Editing a minibinder against a Flavobacterium response regulator

The target is a response regulator from Flavobacterium, or possibly one domain of it.

Target sequence: MEVHPYILQRFMLYKSILLIDDDLDDAEILFEAVKSLEEKVICRIVTSPVIAMEELKNGQNLPELIFLDLNMPVISGPEFLQQLKNDAALEQIPVIVYSSHTIEIMQKLTQQFDKVRCISKPNDYKELVCVLQDIL

Starting binder sequence: QREALRKIYKELMAVALEFRFRFRQQLRRRRRRNGGHYTRRDRRRRRIFRRAFMILRRRLRRFLRAFQ

Structure prediction before any mutation:
């Protein structure tokens, strides 16, 4: 069995990832894509932005990366980002906005926030995995 | 070999997820045409499809574990 050098280049930099998306189908598909790249990653889904913010503000076992949908009830994605930025312990956590909007719209909605990257929800699973390989 | 079985598992999951992805897209187009709401029938179809997917995923994982 051969080990190619580029297999080492595919080590995921993040060991703990939080997925925030009220659509369980989108959240579970994203979860599977993340786990396909690194099975050992701690990856959690939270479908309520209120619950997600409460867990983050409790300050225990903070994720190293957050995937955030923009279209959520009660707390919109931009409002969620604002709350993260306003908290000194949370503001340094990088956020990947993962939304059905075009890249242009997502960038306009998030341009005021640091450490935010945007990806548009792809049209198929293979494309999703390819996009994640480039950013994780 | 175990690595070959993991590759086969990943390929089978990718196929299943492609199908789930297409089904989700179809239902979202129907929701958009229906004023942003799923019909009662579409909500039921969505739940049934998700459950079938989770059963398939569980069985594939058990199969992979049986050969580790």
């Amino acid at each position: 069995m051969e080990v190619h050098p580029y297999i080492l280049q595919r080590f995921m930099l993040y060991k703990s990832i939080l997925l925030i998306d009220d659509d369980l189908d989108d959240a579970e598909i994203l979860f599977e894509a993340v786990k396909s790249l690194e099975e050992k990653v701690i990856c959690r889904i939270v479908t309520s932005p209120v619950i997600a913010m409460e867990e983050l503000k409790n300050g225990q076992n903070l994720p190293e990366l957050i995937f955030l949908d923009l279209n959520m009830p009660v707390i919109s994605g931009p409002e969620f980002l604002q709350q993260l930025k306003n908290d000194a312990a949370l503001e340094q956590i990088p956020v990947i906005v993962y939304s059905s909007h075009t890249i242009e719209i997502m960038q306009k909605l998030t341009q005021q926030f640091d450490k935010v990257r945007c990806i548009s929800k792809p049209n198929d699973y293979k494309e999703l995995v390819c996009v994640l390989q480039d950013i994780l | 070999q175990r690595e070959a079985l993991r590759k086969i598992y990943k390929e089978l999951m990718a196929v299943a997820l492609e199908f789930r992805f297409r089904f989700r897209q179809q239902l979202r187009r129907r929701r958009r045409r229906n004023g942003g709401h799923y019909t009662r029938r579409d909500r039921r179809r969505r739940r049934i499809f998700r459950r079938a997917f989770m059963i398939l995923r569980r069985r594939l994982r058990r199969f992979l574990r049986a050969f580790q």

Every structure and outcome here comes from computer prediction, and none has been measured in an experiment.

1. If Leu17 to Glu, in the binder's first helix, were the only difference from the starting design, would predicted binding stay the same? No, it would fall sharply. Leu17 rests against the target's Ile29, Glu32 and Tyr125. Glutamate keeps the last two but loses Ile29 and brings a negative charge close to Glu32. Repulsion and the loss of a hydrophobic contact probably outweigh the salt bridges that the binder's Arg24 and Arg50 gain elsewhere. The starting design remains the current lead.

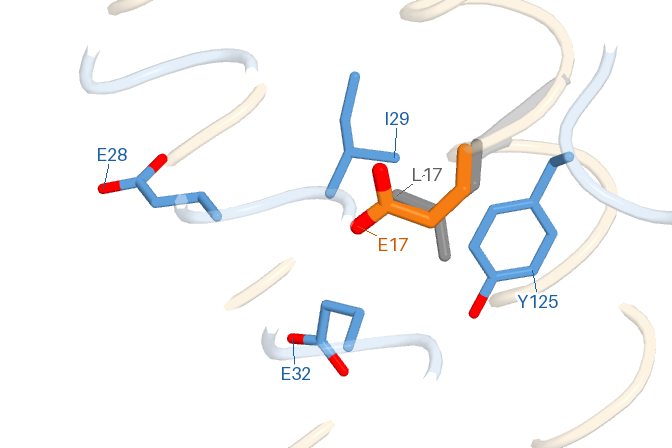
Leu17 to Glu beside the target's Glu28, Ile29, Glu32 and Tyr125, with the old side chain gray, the new one orange and target residues blue. Each close-up shows one of several predicted models, with close polar atoms joined by dashes; a bond that most other predictions lack is treated as absent in the text.

2. Does Phe21 to Gln, also in the first helix, reduce the binder's predicted affinity? Yes, it does. The phenylalanine ring lies across the target's Ile29 and the stretch from Pro122 to Tyr125. Glutamine still reaches Ile29, Asp124 and Tyr125 and makes a hydrogen bond to the backbone of Pro122, but it no longer lies against Pro122 and Asn123. This site seems to value a broad ring more than a hydrogen bond alone, and Phe21 stays.

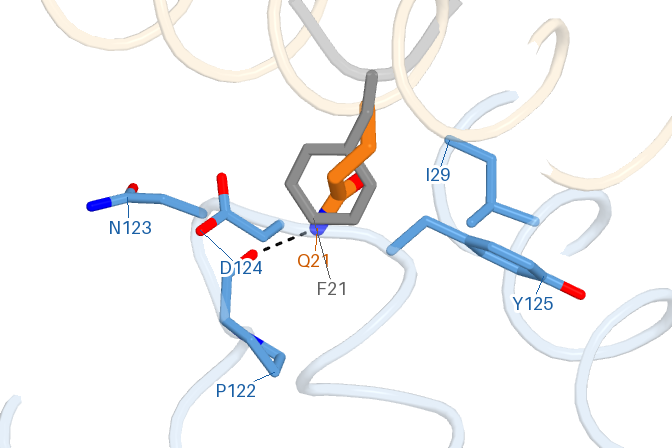
Phe21 to Gln, with the target's Ile29 and Pro122 through Tyr125.

3. True or false: the Glu3 to Gln variant is predicted to bind less tightly than the current lead. False; the two come out roughly equal. Position 3 sits near the start of the first helix, and neither side chain has a lasting contact with the target. That may be why removing the charge matters so little. The edit is not kept.

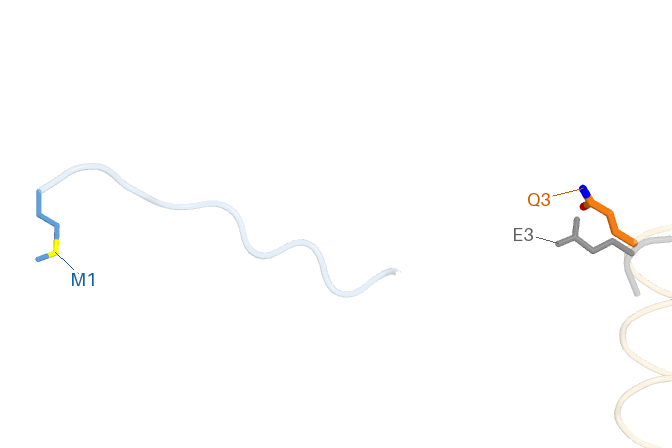
Glu3 to Gln, with the target's Met1.

4. If Phe21 to Tyr and, in the second helix, Arg57 to Lys were the only changes, would predicted binding hold level? No, it would increase, and this variant becomes the current lead. Tyr21 keeps a ring against the target's Ile29, Pro122, Asn123 and Asp124, giving up Tyr125 here but adding a hydrogen bond to the Pro122 backbone. Lys57 preserves the arginine's salt bridge to the target's Glu32. Having both the ring and the hydrogen bond is a plausible advantage, though the gain cannot be assigned to either edit alone.

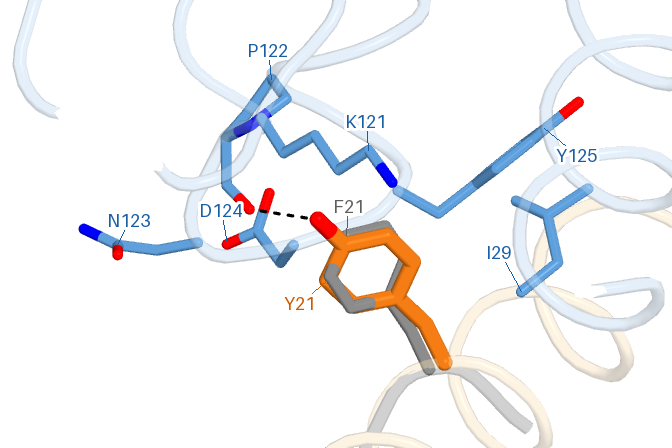
Phe21 to Tyr, with the target's Ile29 and Lys121 through Tyr125.

5. Do Arg50 to Val and Lys57 to Ala, both in the second helix, lower the predicted affinity? Yes, by a wide margin. In the current lead, Arg50 touches the target's Leu24 and forms a salt bridge with Glu28, while Lys57 pairs with Glu32. The variant cannot be placed reliably on the target, so its contacts are unknown. Short, uncharged side chains cannot make those salt bridges, which probably leaves this helix poorly anchored. Both edits are dropped.

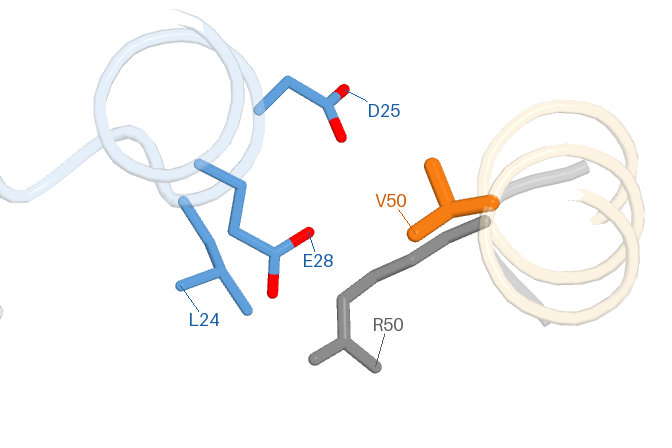
Arg50 to Val, with the target's Leu24, Asp25 and Glu28.

6. True or false: with Arg24 to Gln in the first helix and Met54 to His in the second, the binder is expected to hold the target less tightly. False; it is predicted to bind more tightly and becomes the current lead. Arg24 forms a salt bridge with the target's Asp26 but also sits near the positive Lys121. Neutral Gln24 avoids that repulsion and makes hydrogen bonds to Asp23 and Asp26. His54 turns a simple contact with the target's Glu28 into a hydrogen bond. Meanwhile, the binder's Arg50 moves its salt bridge from Glu28 to Asp25, and its Phe53 meets Glu32. Either edit, or both, could be responsible.

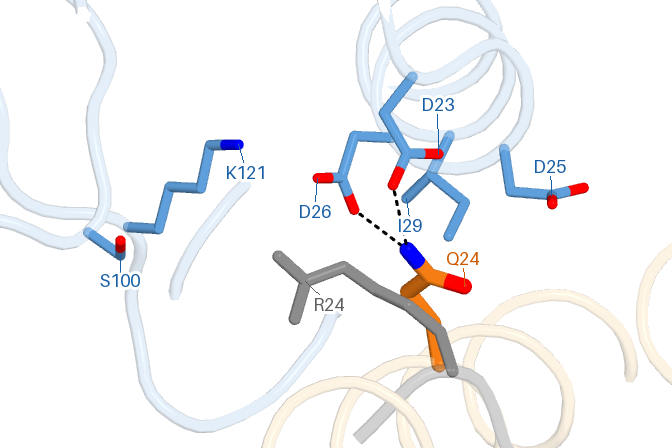
Arg24 to Gln, with the target's Asp23, Asp25, Asp26, Ile29, Ser100 and Lys121.

7. Would predicted binding be unchanged by Glu18 to Asp in the first helix together with His54 to Phe? No, it would drop steeply. Glu18 lies against the target's Tyr125 and makes hydrogen bonds to the backbone of Tyr125 and Lys126. The shorter aspartate retains only the bond to Tyr125, while its charge is still near Asp124. Phe54 cannot replace the histidine's hydrogen bond to the target's Glu28 and finds no stable contact. Losses on both helices may add up, and neither edit is kept.

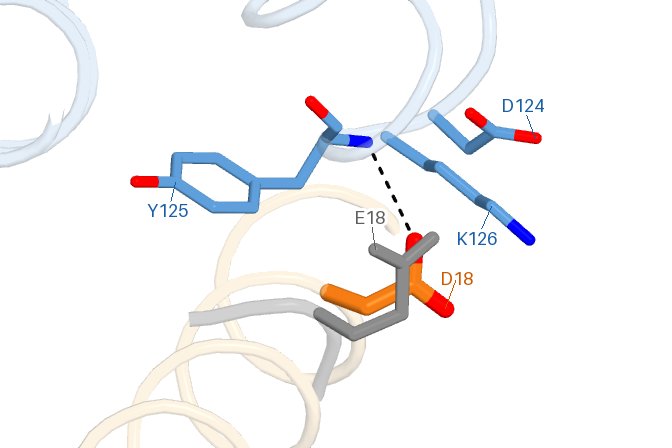
Glu18 to Asp, with the target's Asp124, Tyr125 and Lys126.

8. Does pairing Leu17 to Tyr with Arg46 to Asn, in the second helix, weaken predicted binding? Yes, greatly. Tyr17 touches the target's Ile29 as well as Glu32 and Tyr125, so it is not short of contacts. Asn46, however, exchanges salt bridges to the target's Asp23 and Asp25 for a hydrogen bond to Asp25, and the binder's Gln24 loses its hydrogen bonds. The missing positive charge is a likely cost, though the bulkier tyrosine may contribute. The current lead stands.

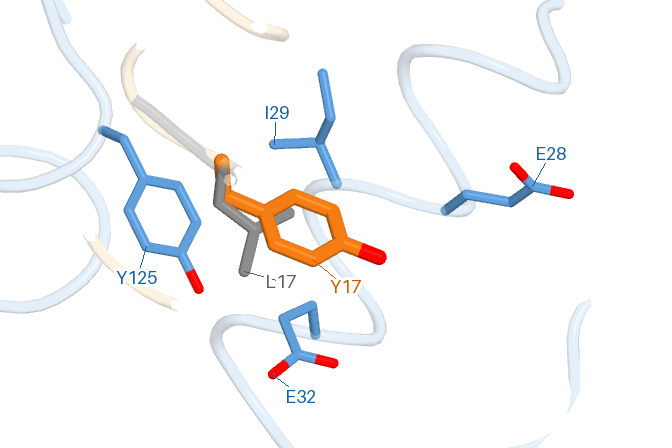
Leu17 to Tyr, with the target's Glu28, Ile29, Glu32 and Tyr125.

9. True or false: Lys10 to Leu, in the first helix, combined with Arg50 to Lys gives a lower predicted affinity than the current lead. True. Leu10 settles against the target's Ser36, which the lysine only grazes. Lys50 keeps the positive charge, yet it merely brushes the target's Leu24, Asp25 and Glu28, where arginine makes firm contact and a salt bridge to Asp25. Position 50 may need arginine's reach and broad charged tip, although the edit is not tested alone. Both are set aside.

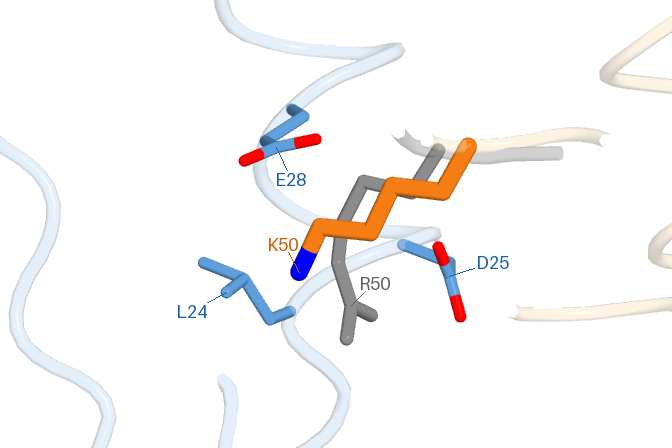
Arg50 to Lys, with the target's Leu24, Asp25 and Glu28.

10. If Leu17 to Arg and Glu18 to Val were the only differences from the current lead, would modelled binding remain the same? No, it would decrease. Arg17 keeps the leucine's contacts and adds a salt bridge to the target's Glu32. Val18 still touches Tyr125 and removes the negative charge near Asp124, but its side chain cannot make hydrogen bonds to the backbone of Tyr125 and Lys126. Those bonds may be worth more than the better charge match, or arginine may fit position 17 poorly. Neither edit goes forward.

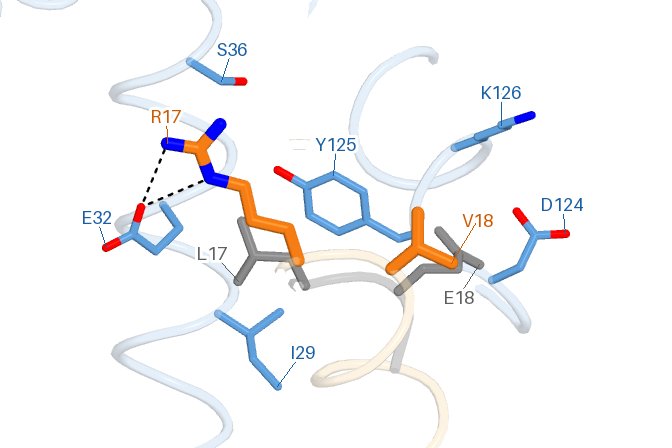
Leu17 to Arg and Glu18 to Val, with the target's Ile29, Glu32, Ser36 and Asp124 through Lys126.

11. Does Arg46 to Lys reduce the predicted affinity? No, it raises it, and the variant becomes the current lead. Lysine preserves the salt bridges to the target's Asp23 and Asp25 and also lies snugly against Asp25. Since this is the only edit, the gain belongs to it. The slimmer side chain may fit these aspartates better while supplying the charge that asparagine lacks.

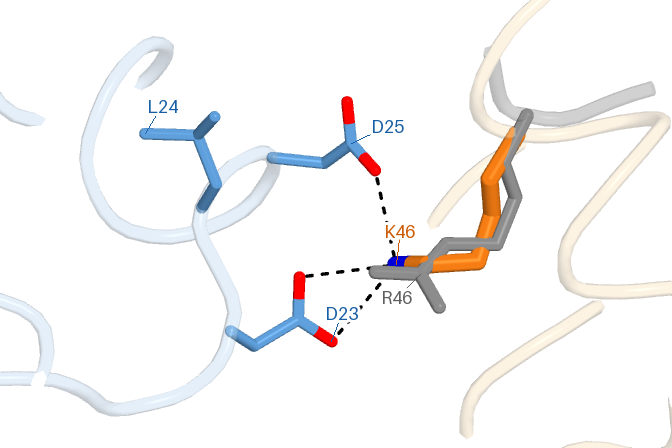
Arg46 to Lys, with the target's Asp23, Leu24 and Asp25.

12. True or false: a variant with Val15 to Glu and Arg20 to Tyr, both in the first helix, is predicted to bind less tightly. True, and it is not kept. Position 15 makes no regular contact with the target in either form. Arg20 forms salt bridges with the target's Asp25 and Glu28 and rests against Ile29. Tyrosine keeps Ile29 and makes a hydrogen bond to Asp25, but the salt bridges vanish, as do the hydrogen bonds of the binder's Gln24. Position 20 is the likelier cause, though extra negative charge at 15 could also count against so acidic a partner.

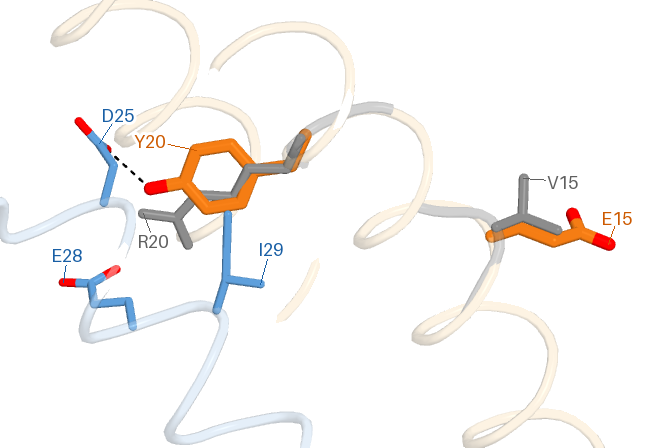
Arg20 to Tyr and Val15 to Glu, with the target's Asp25, Glu28 and Ile29.

13. With Ala14 to Leu and Glu18 to Asn, a turn apart in the first helix, would predicted binding stay the same? Yes, roughly. Leu14 reaches the target's Tyr125 and Lys126, whereas alanine only skims Tyr125. Asn18 keeps the backbone hydrogen bonds to those residues and removes the charge near Asp124, but no longer lies against Tyr125. Gains and losses may cancel, and the result fits the idea that those hydrogen bonds matter at position 18. The current lead is unchanged.

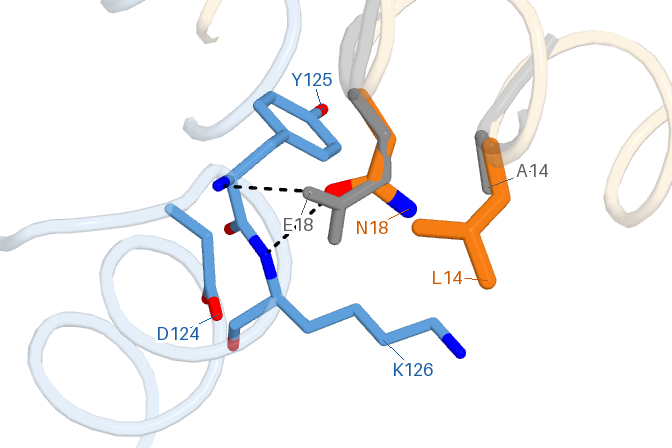
Glu18 to Asn and Ala14 to Leu, with the target's Asp124, Tyr125 and Lys126.

14. Does Arg51 to Glu, in the second helix, lower the computed affinity? No, it leaves it about as it is. Although next to Arg50 in sequence, position 51 does not engage the target with either side chain. Charge seems to matter mainly where it meets the target, and the edit is not adopted.

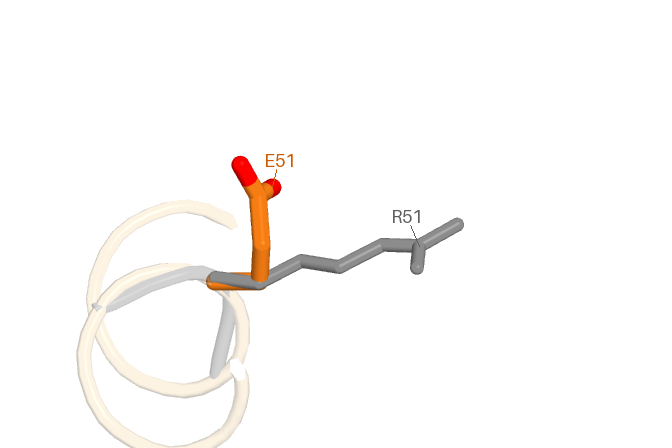
Arg51 to Glu, with no target residue near enough to draw.

15. True or false: Tyr21 to Asp with Arg28 to His, both in the first helix, is expected to loosen binding. True, and severely. The variant has no dependable predicted position on the target, so only the old contacts offer clues. Aspartate removes the ring covering the target's Ile29 and Pro122 through Tyr125, and would put a negative charge near Asp124. Histidine, usually uncharged, is unlikely to replace the salt bridge from Arg28 to the target's Asp26. Both losses could contribute, and both edits are discarded.

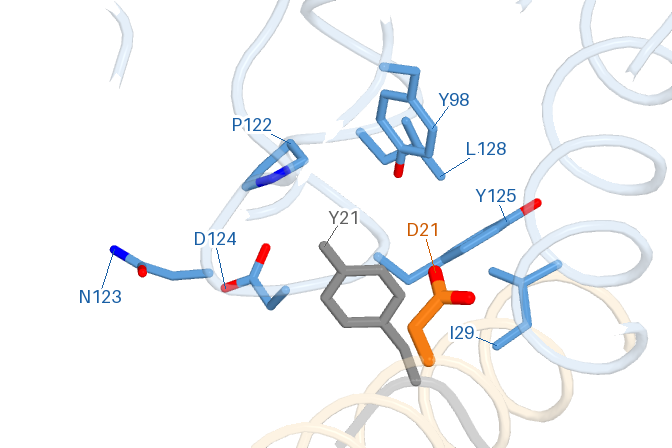
Tyr21 to Asp, with the variant laid onto the earlier design's pose, beside the target's Ile29, Tyr98, Pro122 through Tyr125 and Leu128.

16. If Met13 to His, in the first helix, and Arg50 to Asp were the only changes, would predicted binding be preserved? No, it would be much weaker. Methionine and histidine at 13 both just graze the target's Glu32. Asp50 loses the arginine's contacts with the target's Leu24 and Glu28 and replaces attraction to Asp25 with repulsion. The binder's Gln24 and Gln25 also lose some contacts. The charge reversal is the probable cause, and the current lead remains.

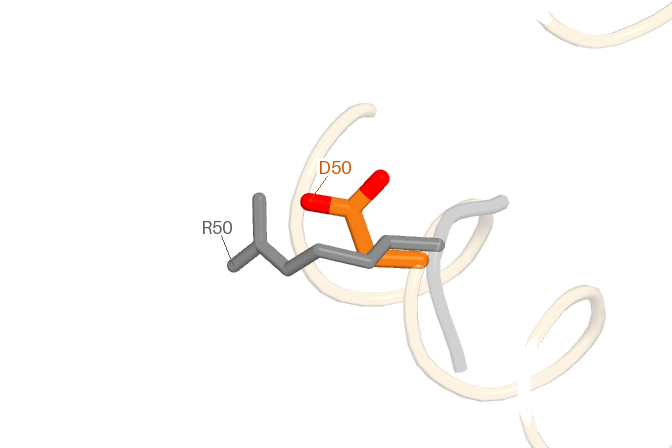
Arg50 to Asp, with the old binder laid onto the new pose and no target residue near enough to draw.

17. Does Arg30 to Leu, in the first helix, reduce the predicted affinity? No, it stays about level. Neither side chain is in sustained contact with the target, which presumably explains why a hydrophobic residue can stand in for a charged one. The edit is left out.

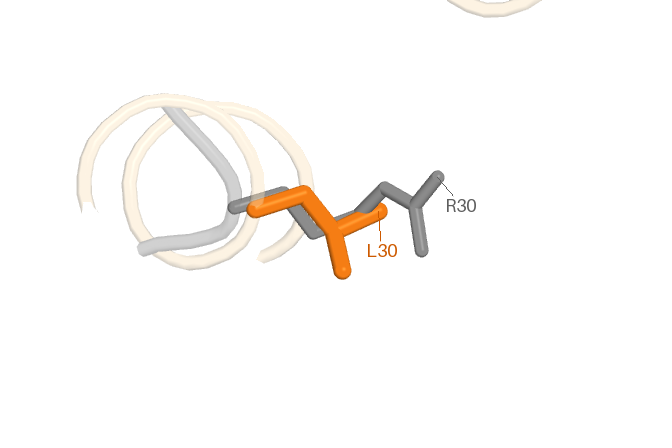
Arg30 to Leu, with no target residue near enough to draw.

The best design overall is variant 11, which carries Phe21 to Tyr, Arg24 to Gln, Arg46 to Lys, Met54 to His and Arg57 to Lys. It is predicted to bind far better than the starting design, with a confidently modelled interface.

Final binder sequence: QREALRKIYKELMAVALEFRYRFQQQLRRRRRRNGGHYTRRDRRRKRIFRRAFHILKRRLRRFLRAFQ

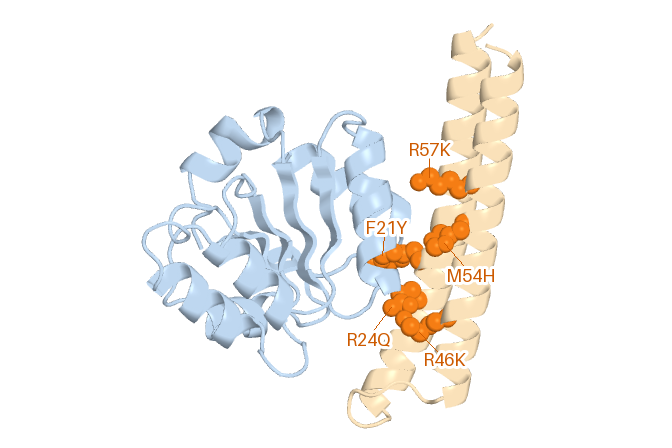
The whole final complex, with the target pale blue, the binder pale orange and the side chains that differ from the start as orange spheres.

The predictions favor a binder that meets the target's acidic stretch, from Asp22 to Glu32, with well-placed positive side chains. The binder's Arg20, Lys46, Arg50 and Lys57 do much of this, supported by Arg28 and Arg31. Lysine is preferred to arginine at 46, while every variant that replaces Arg50 fares worse, though always alongside another edit. Hydrogen-bonding residues, Gln24 and His54, are favored as a pair, with the glutamine avoiding repulsion from the target's Lys121.

Around the target's Ile29 and Pro122 through Lys126, the predictions favor leucine at binder position 17, an aromatic ring such as tyrosine at 21, and a side chain at 18 that can make hydrogen bonds to the backbone of both Tyr125 and Lys126. They argue against acidic residues at 17, 21 or 50, against losing the ring at 21, and against stripping positive charge from the positions that face the target's acids. The edits at binder positions 3, 30 and 51, away from the interface, make little predicted difference.